# Design review: an antibody Fv against a bacterial 1,4-alpha-glucan branching enzyme

Target, possibly a single domain of the enzyme: MTSLSKKTKDHEEIKNWAEQRDGKPAQVANTSAKKETGILRIDFPPYDPEKLEEISWDDFFKKFDAENLVFLYQDETSEGGTSYFNKFIYEEDDE

Starting Fv: VH: QVQLVQSGAEVKKPGASVKVSCKAFGYTFTDSAIHWVRQAPGQGLEWVGWIDPEDGKTNYAQKFQGRVTMTRDTSISTAYMELSRLRSDDTAVYYCARMDAFSHSLDIWGQGTMVTVSS VL: DIQMTQSPSSVSASVGDRVTIACRASESIEFFLNWYQQRPGKAPQLLIYAADELQSGVPSRFSGSGSGTDFTLTINSLQPEDFATYYCQQSVKLPFTFGGGTKLEIK

Predicted complex (target, then binder):
Amino acid sequence: MTSLSKKTKDHEEIKNWAEQRDGKPAQVANTSAKKETGILRIDFPPYDPEKLEEISWDDFFKKFDAENLVFLYQDETSEGGTSYFNKFIYEEDDE
Amino acid sequence: QVQLVQSGAEVKKPGASVKVSCKAFGYTFTDSAIHWVRQAPGQGLEWVGWIDPEDGKTNYAQKFQGRVTMTRDTSISTAYMELSRLRSDDTAVYYCARMDAFSHSLDIWGQGTMVTVSS
Amino acid sequence: DIQMTQSPSSVSASVGDRVTIACRASESIEFFLNWYQQRPGKAPQLLIYAADELQSGVPSRFSGSGSGTDFTLTINSLQPEDFATYYCQQSVKLPFTFGGGTKLEIK
Repeated sequence: MTSLSKKTKDHEEIKNWAEQRDGKPAQVANTSAKKETGILRIDFPPYDPEKLEEISWDDFFKKFDAENLVFLYQDETSEGGTSYFNKFIYEEDDE
Repeated sequence: QVQLVQSGAEVKKPGASVKVSCKAFGYTFTDSAIHWVRQAPGQGLEWVGWIDPEDGKTNYAQKFQGRVTMTRDTSISTAYMELSRLRSDDTAVYYCARMDAFSHSLDIWGQGTMVTVSS
Repeated sequence: DIQMTQSPSSVSASVGDRVTIACRASESIEFFLNWYQQRPGKAPQLLIYAADELQSGVPSRFSGSGSGTDFTLTINSLQPEDFATYYCQQSVKLPFTFGGGTKLEIK
């Protein structure tokens, strides 16, 4: 019926949610700088390395924490199926 | 190439039924819900209902309950919407659309099927 | 049901103008707000999902903003091909509901 999102900063919660859906930590291609991870995404199959580049969870969470992000995600769609919906929001915008 | 292709326009008399088809191409049909949305001439968009192609589960908007039936045939990747006891205010373009679980949106739409109900 | 209110119902503008379209939900829909473009005689096409995420292939002059109940679609440099009707839509709960539409006419 209603399937509102959840919010978290917990690294294991994010990793488990993603991996249960075959999700991988990634960045948007061509957005990284030297020694700095670019714009964060979770990459789901089918993977396209020209659009999203896989990174380690360590690099993912280093960037996530540094940007003071909150992970907004959904377990089930409004139809009751598996949801892949997720969004990164800044904590100061989460008031 | 991902697309949804619908059956052709229909002209019906009041009291009749119409069955519109929606064939999916370029993706795994059973992975995504199919929603139906209609648009009367010169009007906005109105949600009709959805079907899960995997198990056939459906959900219909209240105003169509008892008059609409959504089915699918997974062997030909096709969804169907049947609307019965037609009246003139059912005249509309009927769209099928794919629900994308990543974007939580209707990301691919069929071209629409015009159903005209007149005496 | 969640009512979606769009304003204005129509707007007339020139090529190069900045246009904004407002959408308000009757209750919080968080970020579950989608924008569709419908050109005359065509099916709707997804422009923006999750309030502010551009669909693949959509020009960068389109942007979305907002969360909760108040949302905005902005076109920063209006082009002739942007002549269309725009709809917001909530996808947080069934039935999915759409705004009444905003018809954009190019002067």

The site combined strand residues Arg41, Leu72, Asn86, Lys87 and Ile89 with loop residues Ser3 to Ser5, Phe44, Lys51, Gln74, Thr77 to Glu79 and Thr82 to Phe85. All structures and binding effects were computed rather than measured.

Binder residues are marked VH or VL and numbered sequentially along each chain; unmarked residues belong to the target. Each variant was built on and compared with the reference, the best design so far, initially the starting Fv.

## VL Asp52→Ser

VL Asp52, in CDR-L2, formed a salt bridge with Lys87. Against serine, the predicted advantage went to the reference. The variant had no reliable bound model, perhaps because a neutral hydroxyl could not replace the charge pair.

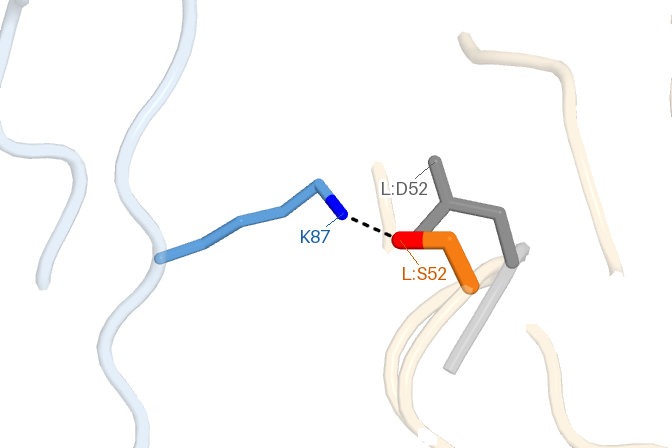
VL Asp52→Ser beside Lys87, with the old side chain gray, the new one orange and target residues blue. Throughout, dashed lines are the polar contacts of just the one model drawn; some don't hold up in repeat predictions, and the text doesn't count them.

## VL Phe96→Leu

VL Phe96, in CDR-L3, only grazed Ser78 and Glu79. Leucine was predicted to make a poorer binder, and its contacts were uncertain. The ring may have supported the surrounding loops more than its light target contact suggested.

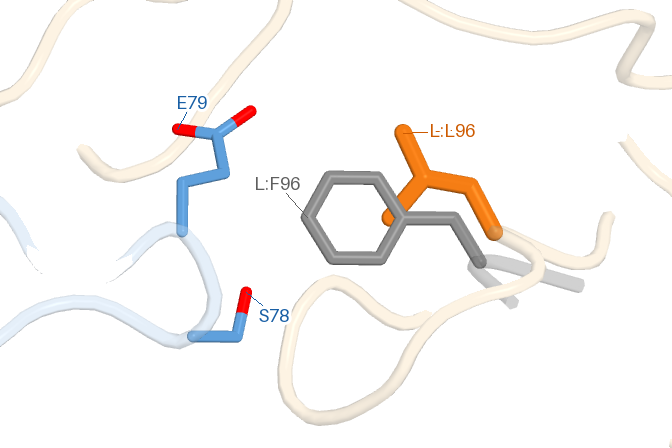
VL Phe96→Leu beside Ser78 and Glu79.

## VL Glu30→Leu and VL Leu33→Ile

In CDR-L1, VL Glu30 hydrogen-bonded to the side chain and backbone of Ser5, while VL Leu33 had no steady target contact. When both edits were introduced, predicted binding declined. No dependable complex emerged. Leucine's side chain cannot form those hydrogen bonds, a plausible cause, though neither edit was isolated.

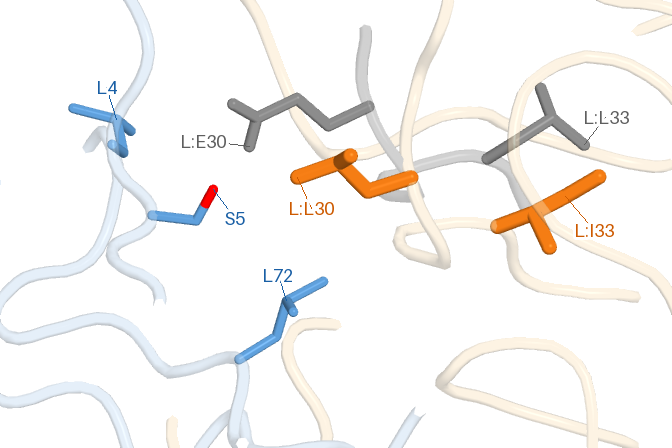
VL Glu30→Leu and VL Leu33→Ile with Leu4, Ser5 and Leu72.

## VL Glu30→Gln and VL Leu94→Lys

VL Glu30 bonded to Ser5, and VL Leu94 in CDR-L3 rested against Ser78. The pair gave a worse predicted binder, which could not be placed confidently. Weaker hydrogen bonding by the amide, or a charge replacing nonpolar packing, could have been responsible.

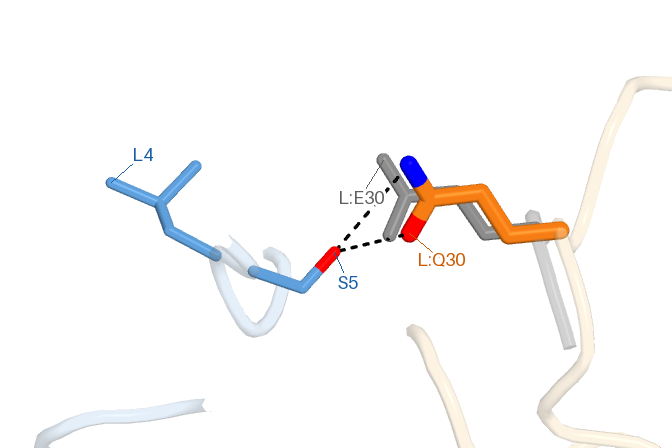
VL Glu30→Gln beside Leu4 and Ser5.

## VL Asp52→Leu

This edit replaced the aspartate paired with Lys87 by a nonpolar side chain of similar shape. Predicted binding dropped, and the bound arrangement was unresolved. Together with the serine result, this suggested that the negative charge mattered.

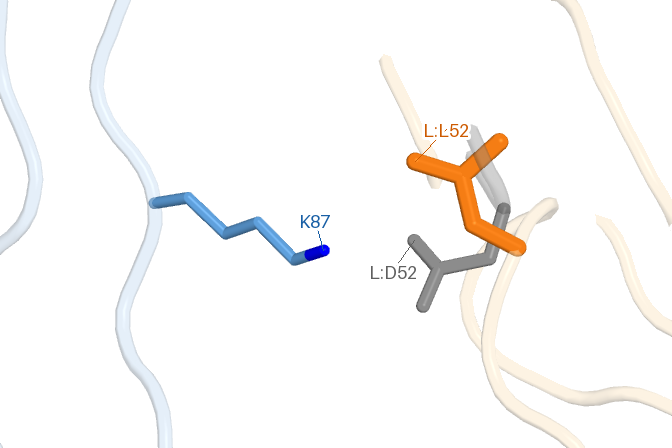
VL Asp52→Leu beside Lys87.

## VL Glu53→Gln

VL Glu53, in CDR-L2, formed salt bridges with Arg41 and Lys87. On its own, glutamine appeared to disfavor modelled binding. No reliable contacts could be read, but glutamine preserves size while removing charge, so this basic patch probably preferred a second acid.

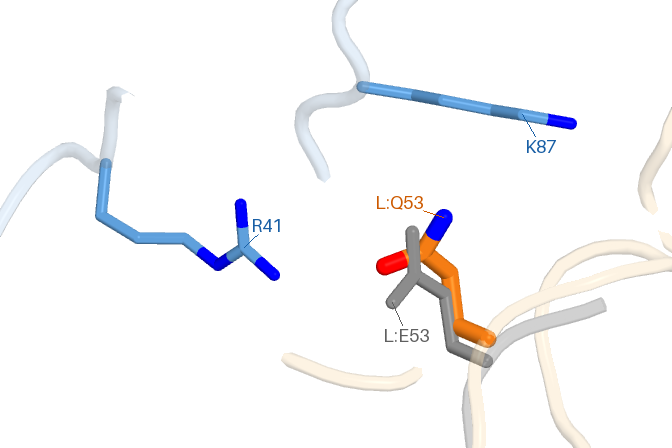
VL Glu53→Gln with Arg41 and Lys87.

## VH Phe102→Ala and VL Ala50→Ile

VH Phe102, in CDR-H3, lay against Phe44 and Tyr84. VL Ala50, in CDR-L2, touched Phe85 and hydrogen-bonded through its backbone to Lys87. The computed advantage stayed with the reference, and the variant's placement was uncertain. Lost aromatic packing, crowding by isoleucine, or both might explain it.

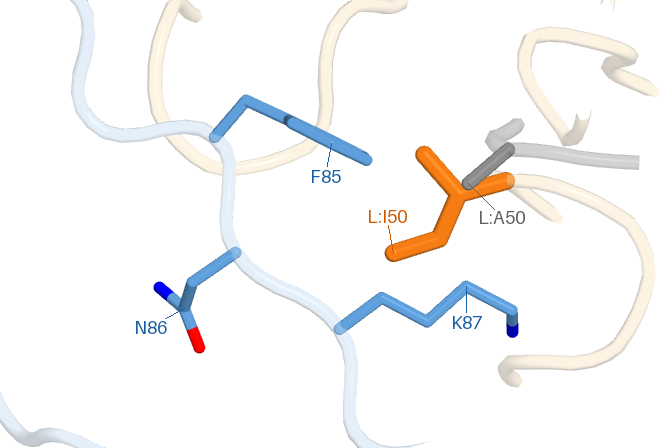
VL Ala50→Ile with Phe85, Asn86 and Lys87.

## VL Phe31→Tyr

VL Phe31, in CDR-L1, covered the strand residues Leu72, Lys87 and Ile89. Tyrosine was predicted to make a better binder and was carried forward. Its ring met the same three residues, so the contacts did not explain the gain. The hydroxyl may have suited the patch's exposed edge.

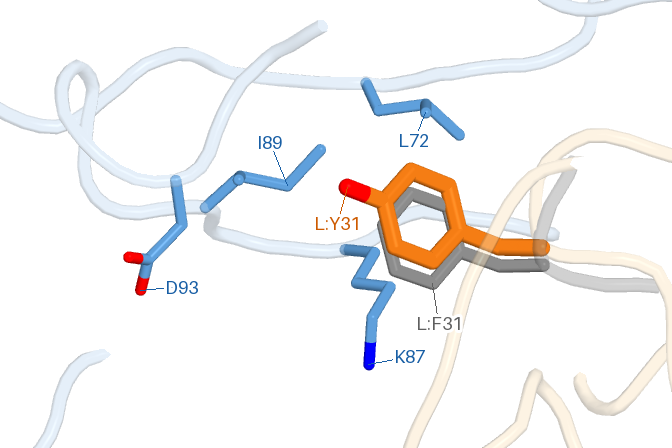
VL Phe31→Tyr with Leu72, Lys87, Ile89 and Asp93.

## VL Tyr31→Leu

VL Tyr31 now spanned Leu72, Lys87 and Ile89. When leucine was introduced, predicted binding declined. It kept the first two contacts but missed Ile89. Elsewhere, VH His104 lost its packing with Phe85, VL Ala50 its bond to Lys87 and VL Val92 its contact with Leu4. The longer, flat ring probably helped seat the wider interface.

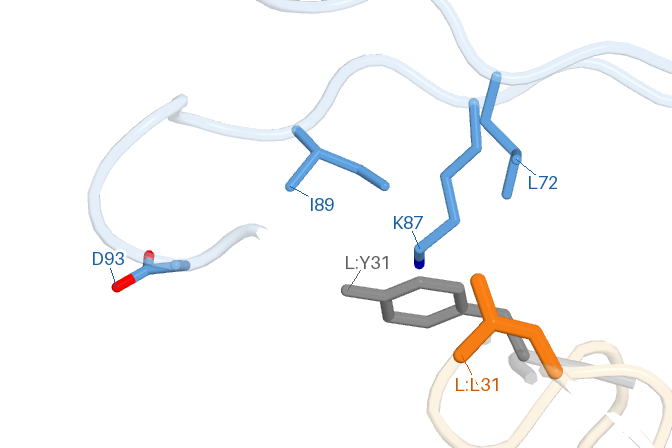
VL Tyr31→Leu with Leu72, Lys87, Ile89 and Asp93.

## VL Phe32→Ser

VL Phe32, in CDR-L1, nestled among Leu4, Ser5, Gln74 and Phe85. Serine gave a worse predicted binder. It merely brushed Gln74 and Phe85, and was presumably too small to bridge these separate target segments.

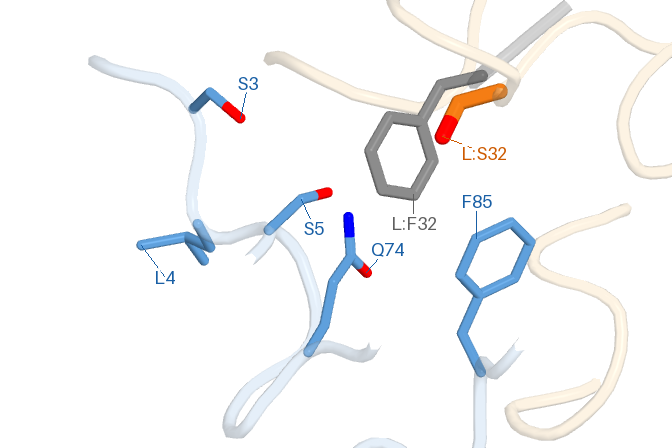
VL Phe32→Ser with Ser3, Leu4, Ser5, Gln74 and Phe85.

## VH Met99→Phe

VH Met99, in CDR-H3, leaned against Glu79. Given phenylalanine, predicted binding rose sharply, and the variant became the reference. The ring reached Thr77 as well as Glu79. VH His104 gained packing with Ser78 and a hydrogen bond to its backbone, while VH Ala33 lost packing with Glu79. A broad, rigid side chain seemed to fit this target loop better than flexible methionine.

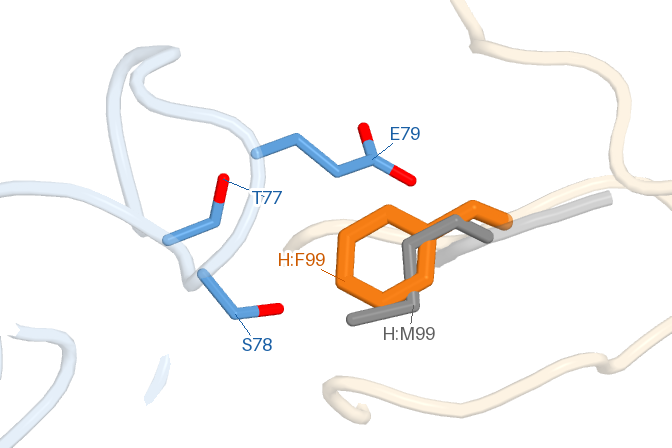
VH Met99→Phe with Thr77, Ser78 and Glu79.

## VL Tyr31→Phe

This reversal removed the hydroxyl from the ring lying on Leu72, Lys87 and Ile89. Taken alone, it appeared to disfavor computed binding, so tyrosine stayed. All three contacts persisted, although VH His104 lost packing with Ser78. The preference for tyrosine thus held in two backgrounds, without a clear local explanation.

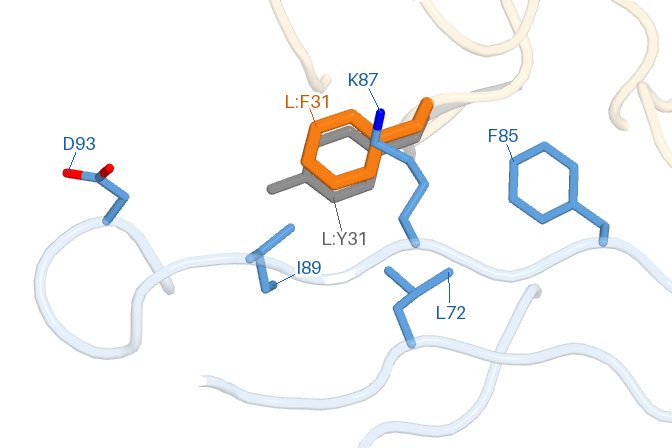
VL Tyr31→Phe with Leu72, Phe85, Lys87, Ile89 and Asp93.

## VH Ala33→Gly and VH His104→Ala

VH Ala33, in CDR-H1, scarcely reached Glu79. VH His104, in CDR-H3, hydrogen-bonded to Gln74 and the Ser78 backbone, and touched Thr77, Ser78 and Phe85. The predicted advantage went to the variant, and both edits were carried forward.

VH Gly33 still grazed Glu79, VH Ala104 kept only Phe85, and VH His35 lost packing with Glu79. These losses did not account for the gain. Smaller residues may have eased crowding or the cost of burying polar groups, but neither edit could be credited alone.

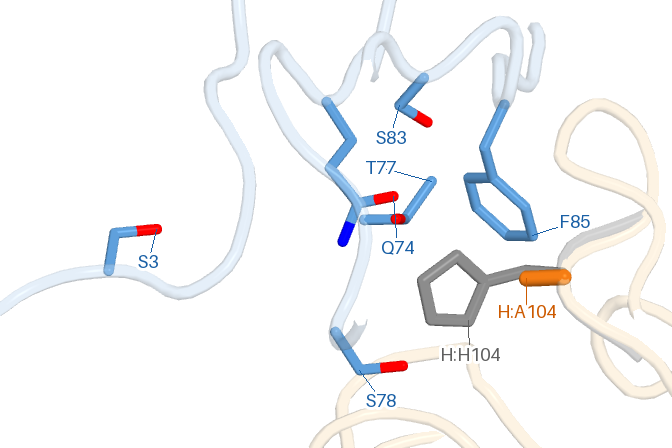
VH His104→Ala with Gln74, Thr77, Ser78 and Phe85.

## VL Phe96→Tyr

In this reference, VL Phe96 sat against Ser78. Tyrosine was predicted to be about on par and was not adopted. It hydrogen-bonded to Ser78, possibly an even trade for the packing. Given the leucine result, an aromatic ring seemed to be the useful feature.

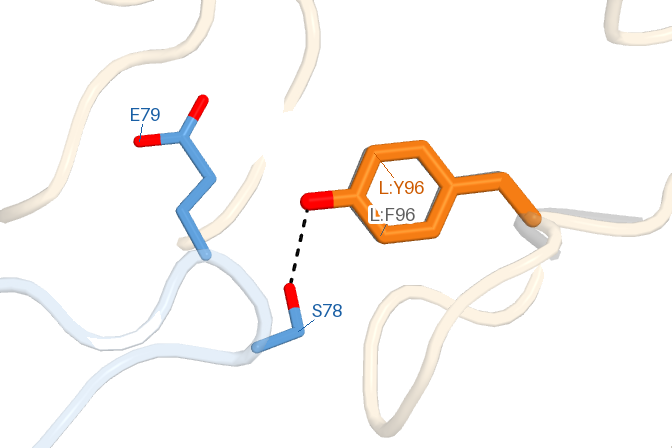
VL Phe96→Tyr beside Ser78 and Glu79.

## VH Phe99→Thr

VH Phe99 lay across Thr77 and Glu79. When threonine was introduced, predicted binding declined steeply. Threonine touched and hydrogen-bonded to Glu79, and VH His35 regained packing there, but the Thr77 contact disappeared. The added polar bond apparently could not replace the ring's surface.

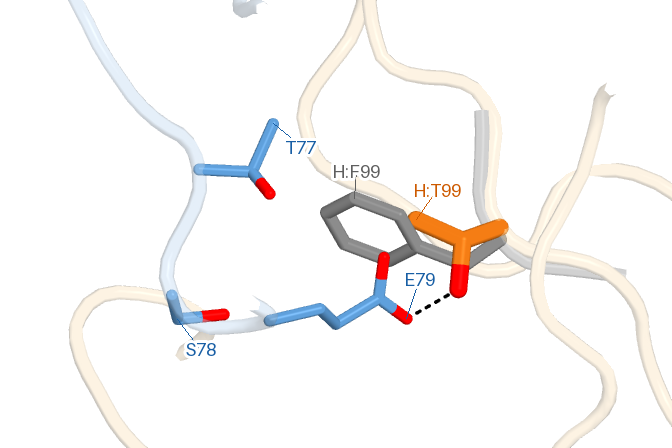
VH Phe99→Thr with Thr77, Ser78 and Glu79.

## VH Trp50→Asn

VH Trp50, in CDR-H2, flanked Glu79. Asparagine brought essentially no change in predicted binding, and tryptophan was retained. The smaller residue hardly reached Glu79, while VH His35 regained packing there and may have compensated.

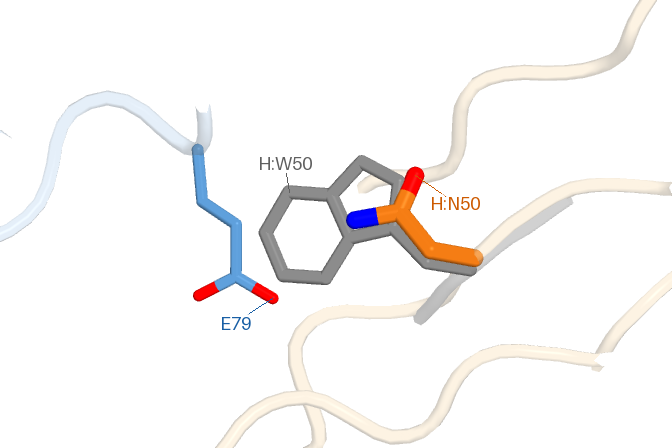
VH Trp50→Asn beside Glu79.

## VH Phe99→Val

Valine replaced the ring covering Thr77 and Glu79 with a short, branched group. Predicted binding dropped far below the reference. Valine only skimmed Glu79, and VL Ser91 lost its backbone hydrogen bond to Ser78, although VH His35 regained packing with Glu79. As both polar threonine and nonpolar valine fared badly, reach and shape probably mattered more than hydrophobicity alone.

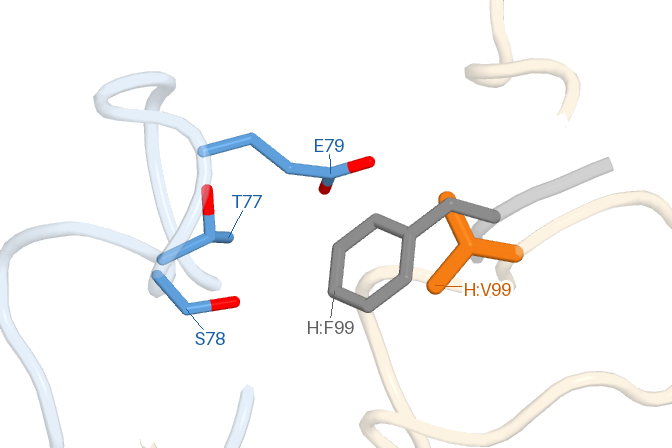
VH Phe99→Val with Thr77, Ser78 and Glu79.

## VH Ala104→Thr and VL Ser56→Asn

VH Ala104 touched Phe85, while VL Ser56 in CDR-L2 had only glancing contact with Lys51. Together, the edits appeared to disfavor modelled binding and were not kept. Both contacts remained, but VH Ala101 lost its backbone-to-backbone hydrogen bond with Phe85. Branched threonine may have shifted CDR-H3, though the VL edit could also have contributed.

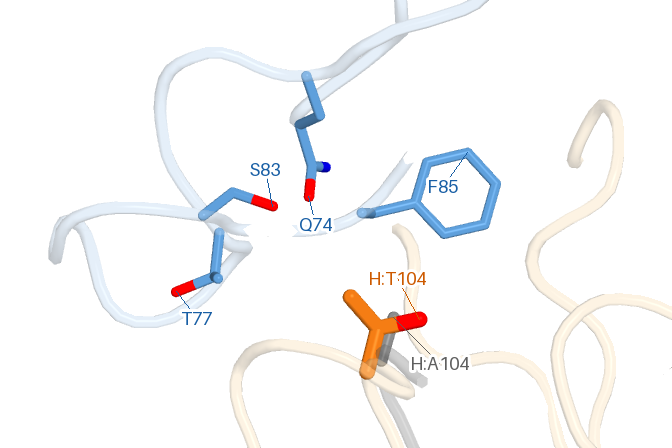
VH Ala104→Thr with Gln74, Thr77, Ser83 and Phe85.

## The final design

The best design carried VL Phe31→Tyr, VH Met99→Phe, VH Ala33→Gly and VH His104→Ala. Its interface was modelled confidently, and its predicted binding ranked far above that of the starting Fv.

Final Fv: VH: QVQLVQSGAEVKKPGASVKVSCKAFGYTFTDSGIHWVRQAPGQGLEWVGWIDPEDGKTNYAQKFQGRVTMTRDTSISTAYMELSRLRSDDTAVYYCARFDAFSASLDIWGQGTMVTVSS VL: DIQMTQSPSSVSASVGDRVTIACRASESIEYFLNWYQQRPGKAPQLLIYAADELQSGVPSRFSGSGSGTDFTLTINSLQPEDFATYYCQQSVKLPFTFGGGTKLEIK

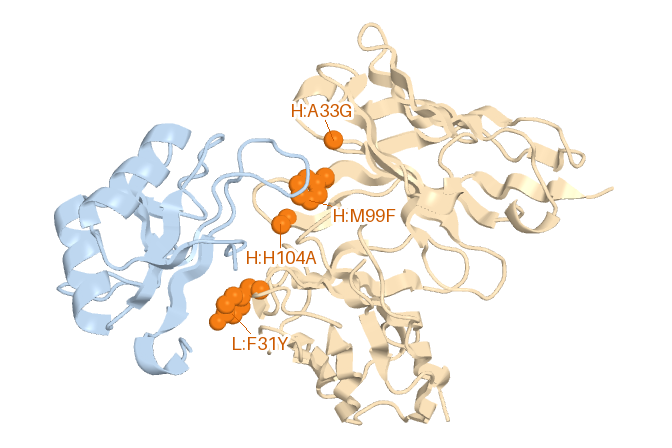
The final complex, with the target pale blue, the binder pale orange and side chains differing from the start as orange spheres.

## What this target wants from a binder

The predictions favored aromatic rings at the main packing positions: phenylalanine at VH 99 over Thr77 and Glu79, tyrosine at VL 31 over Leu72, Lys87 and Ile89, and phenylalanine at VL 32 against Ser5, Gln74 and Phe85. VL 96 accepted phenylalanine or tyrosine. They also favored acids at VL 52 and VL 53, facing Lys87.

Paired edits gave less certain support to VL Glu30 near Ser5, VL Leu94 on Ser78, VH Phe102 on Phe44 and Tyr84, and small residues at VH 33, VH 104 and VL 50. The final model retained hydrogen bonds from VH His35 to Glu79 and from the VH Ala101 backbone to Tyr84 and Phe85, though neither position was varied. VH 50 tolerated asparagine.

The predictions argued against neutralizing the CDR-L2 acids, shrinking the rings at VL 31, VL 32 or VL 96 and, most strongly, placing a short, branched residue at VH 99, even one that added a hydrogen bond.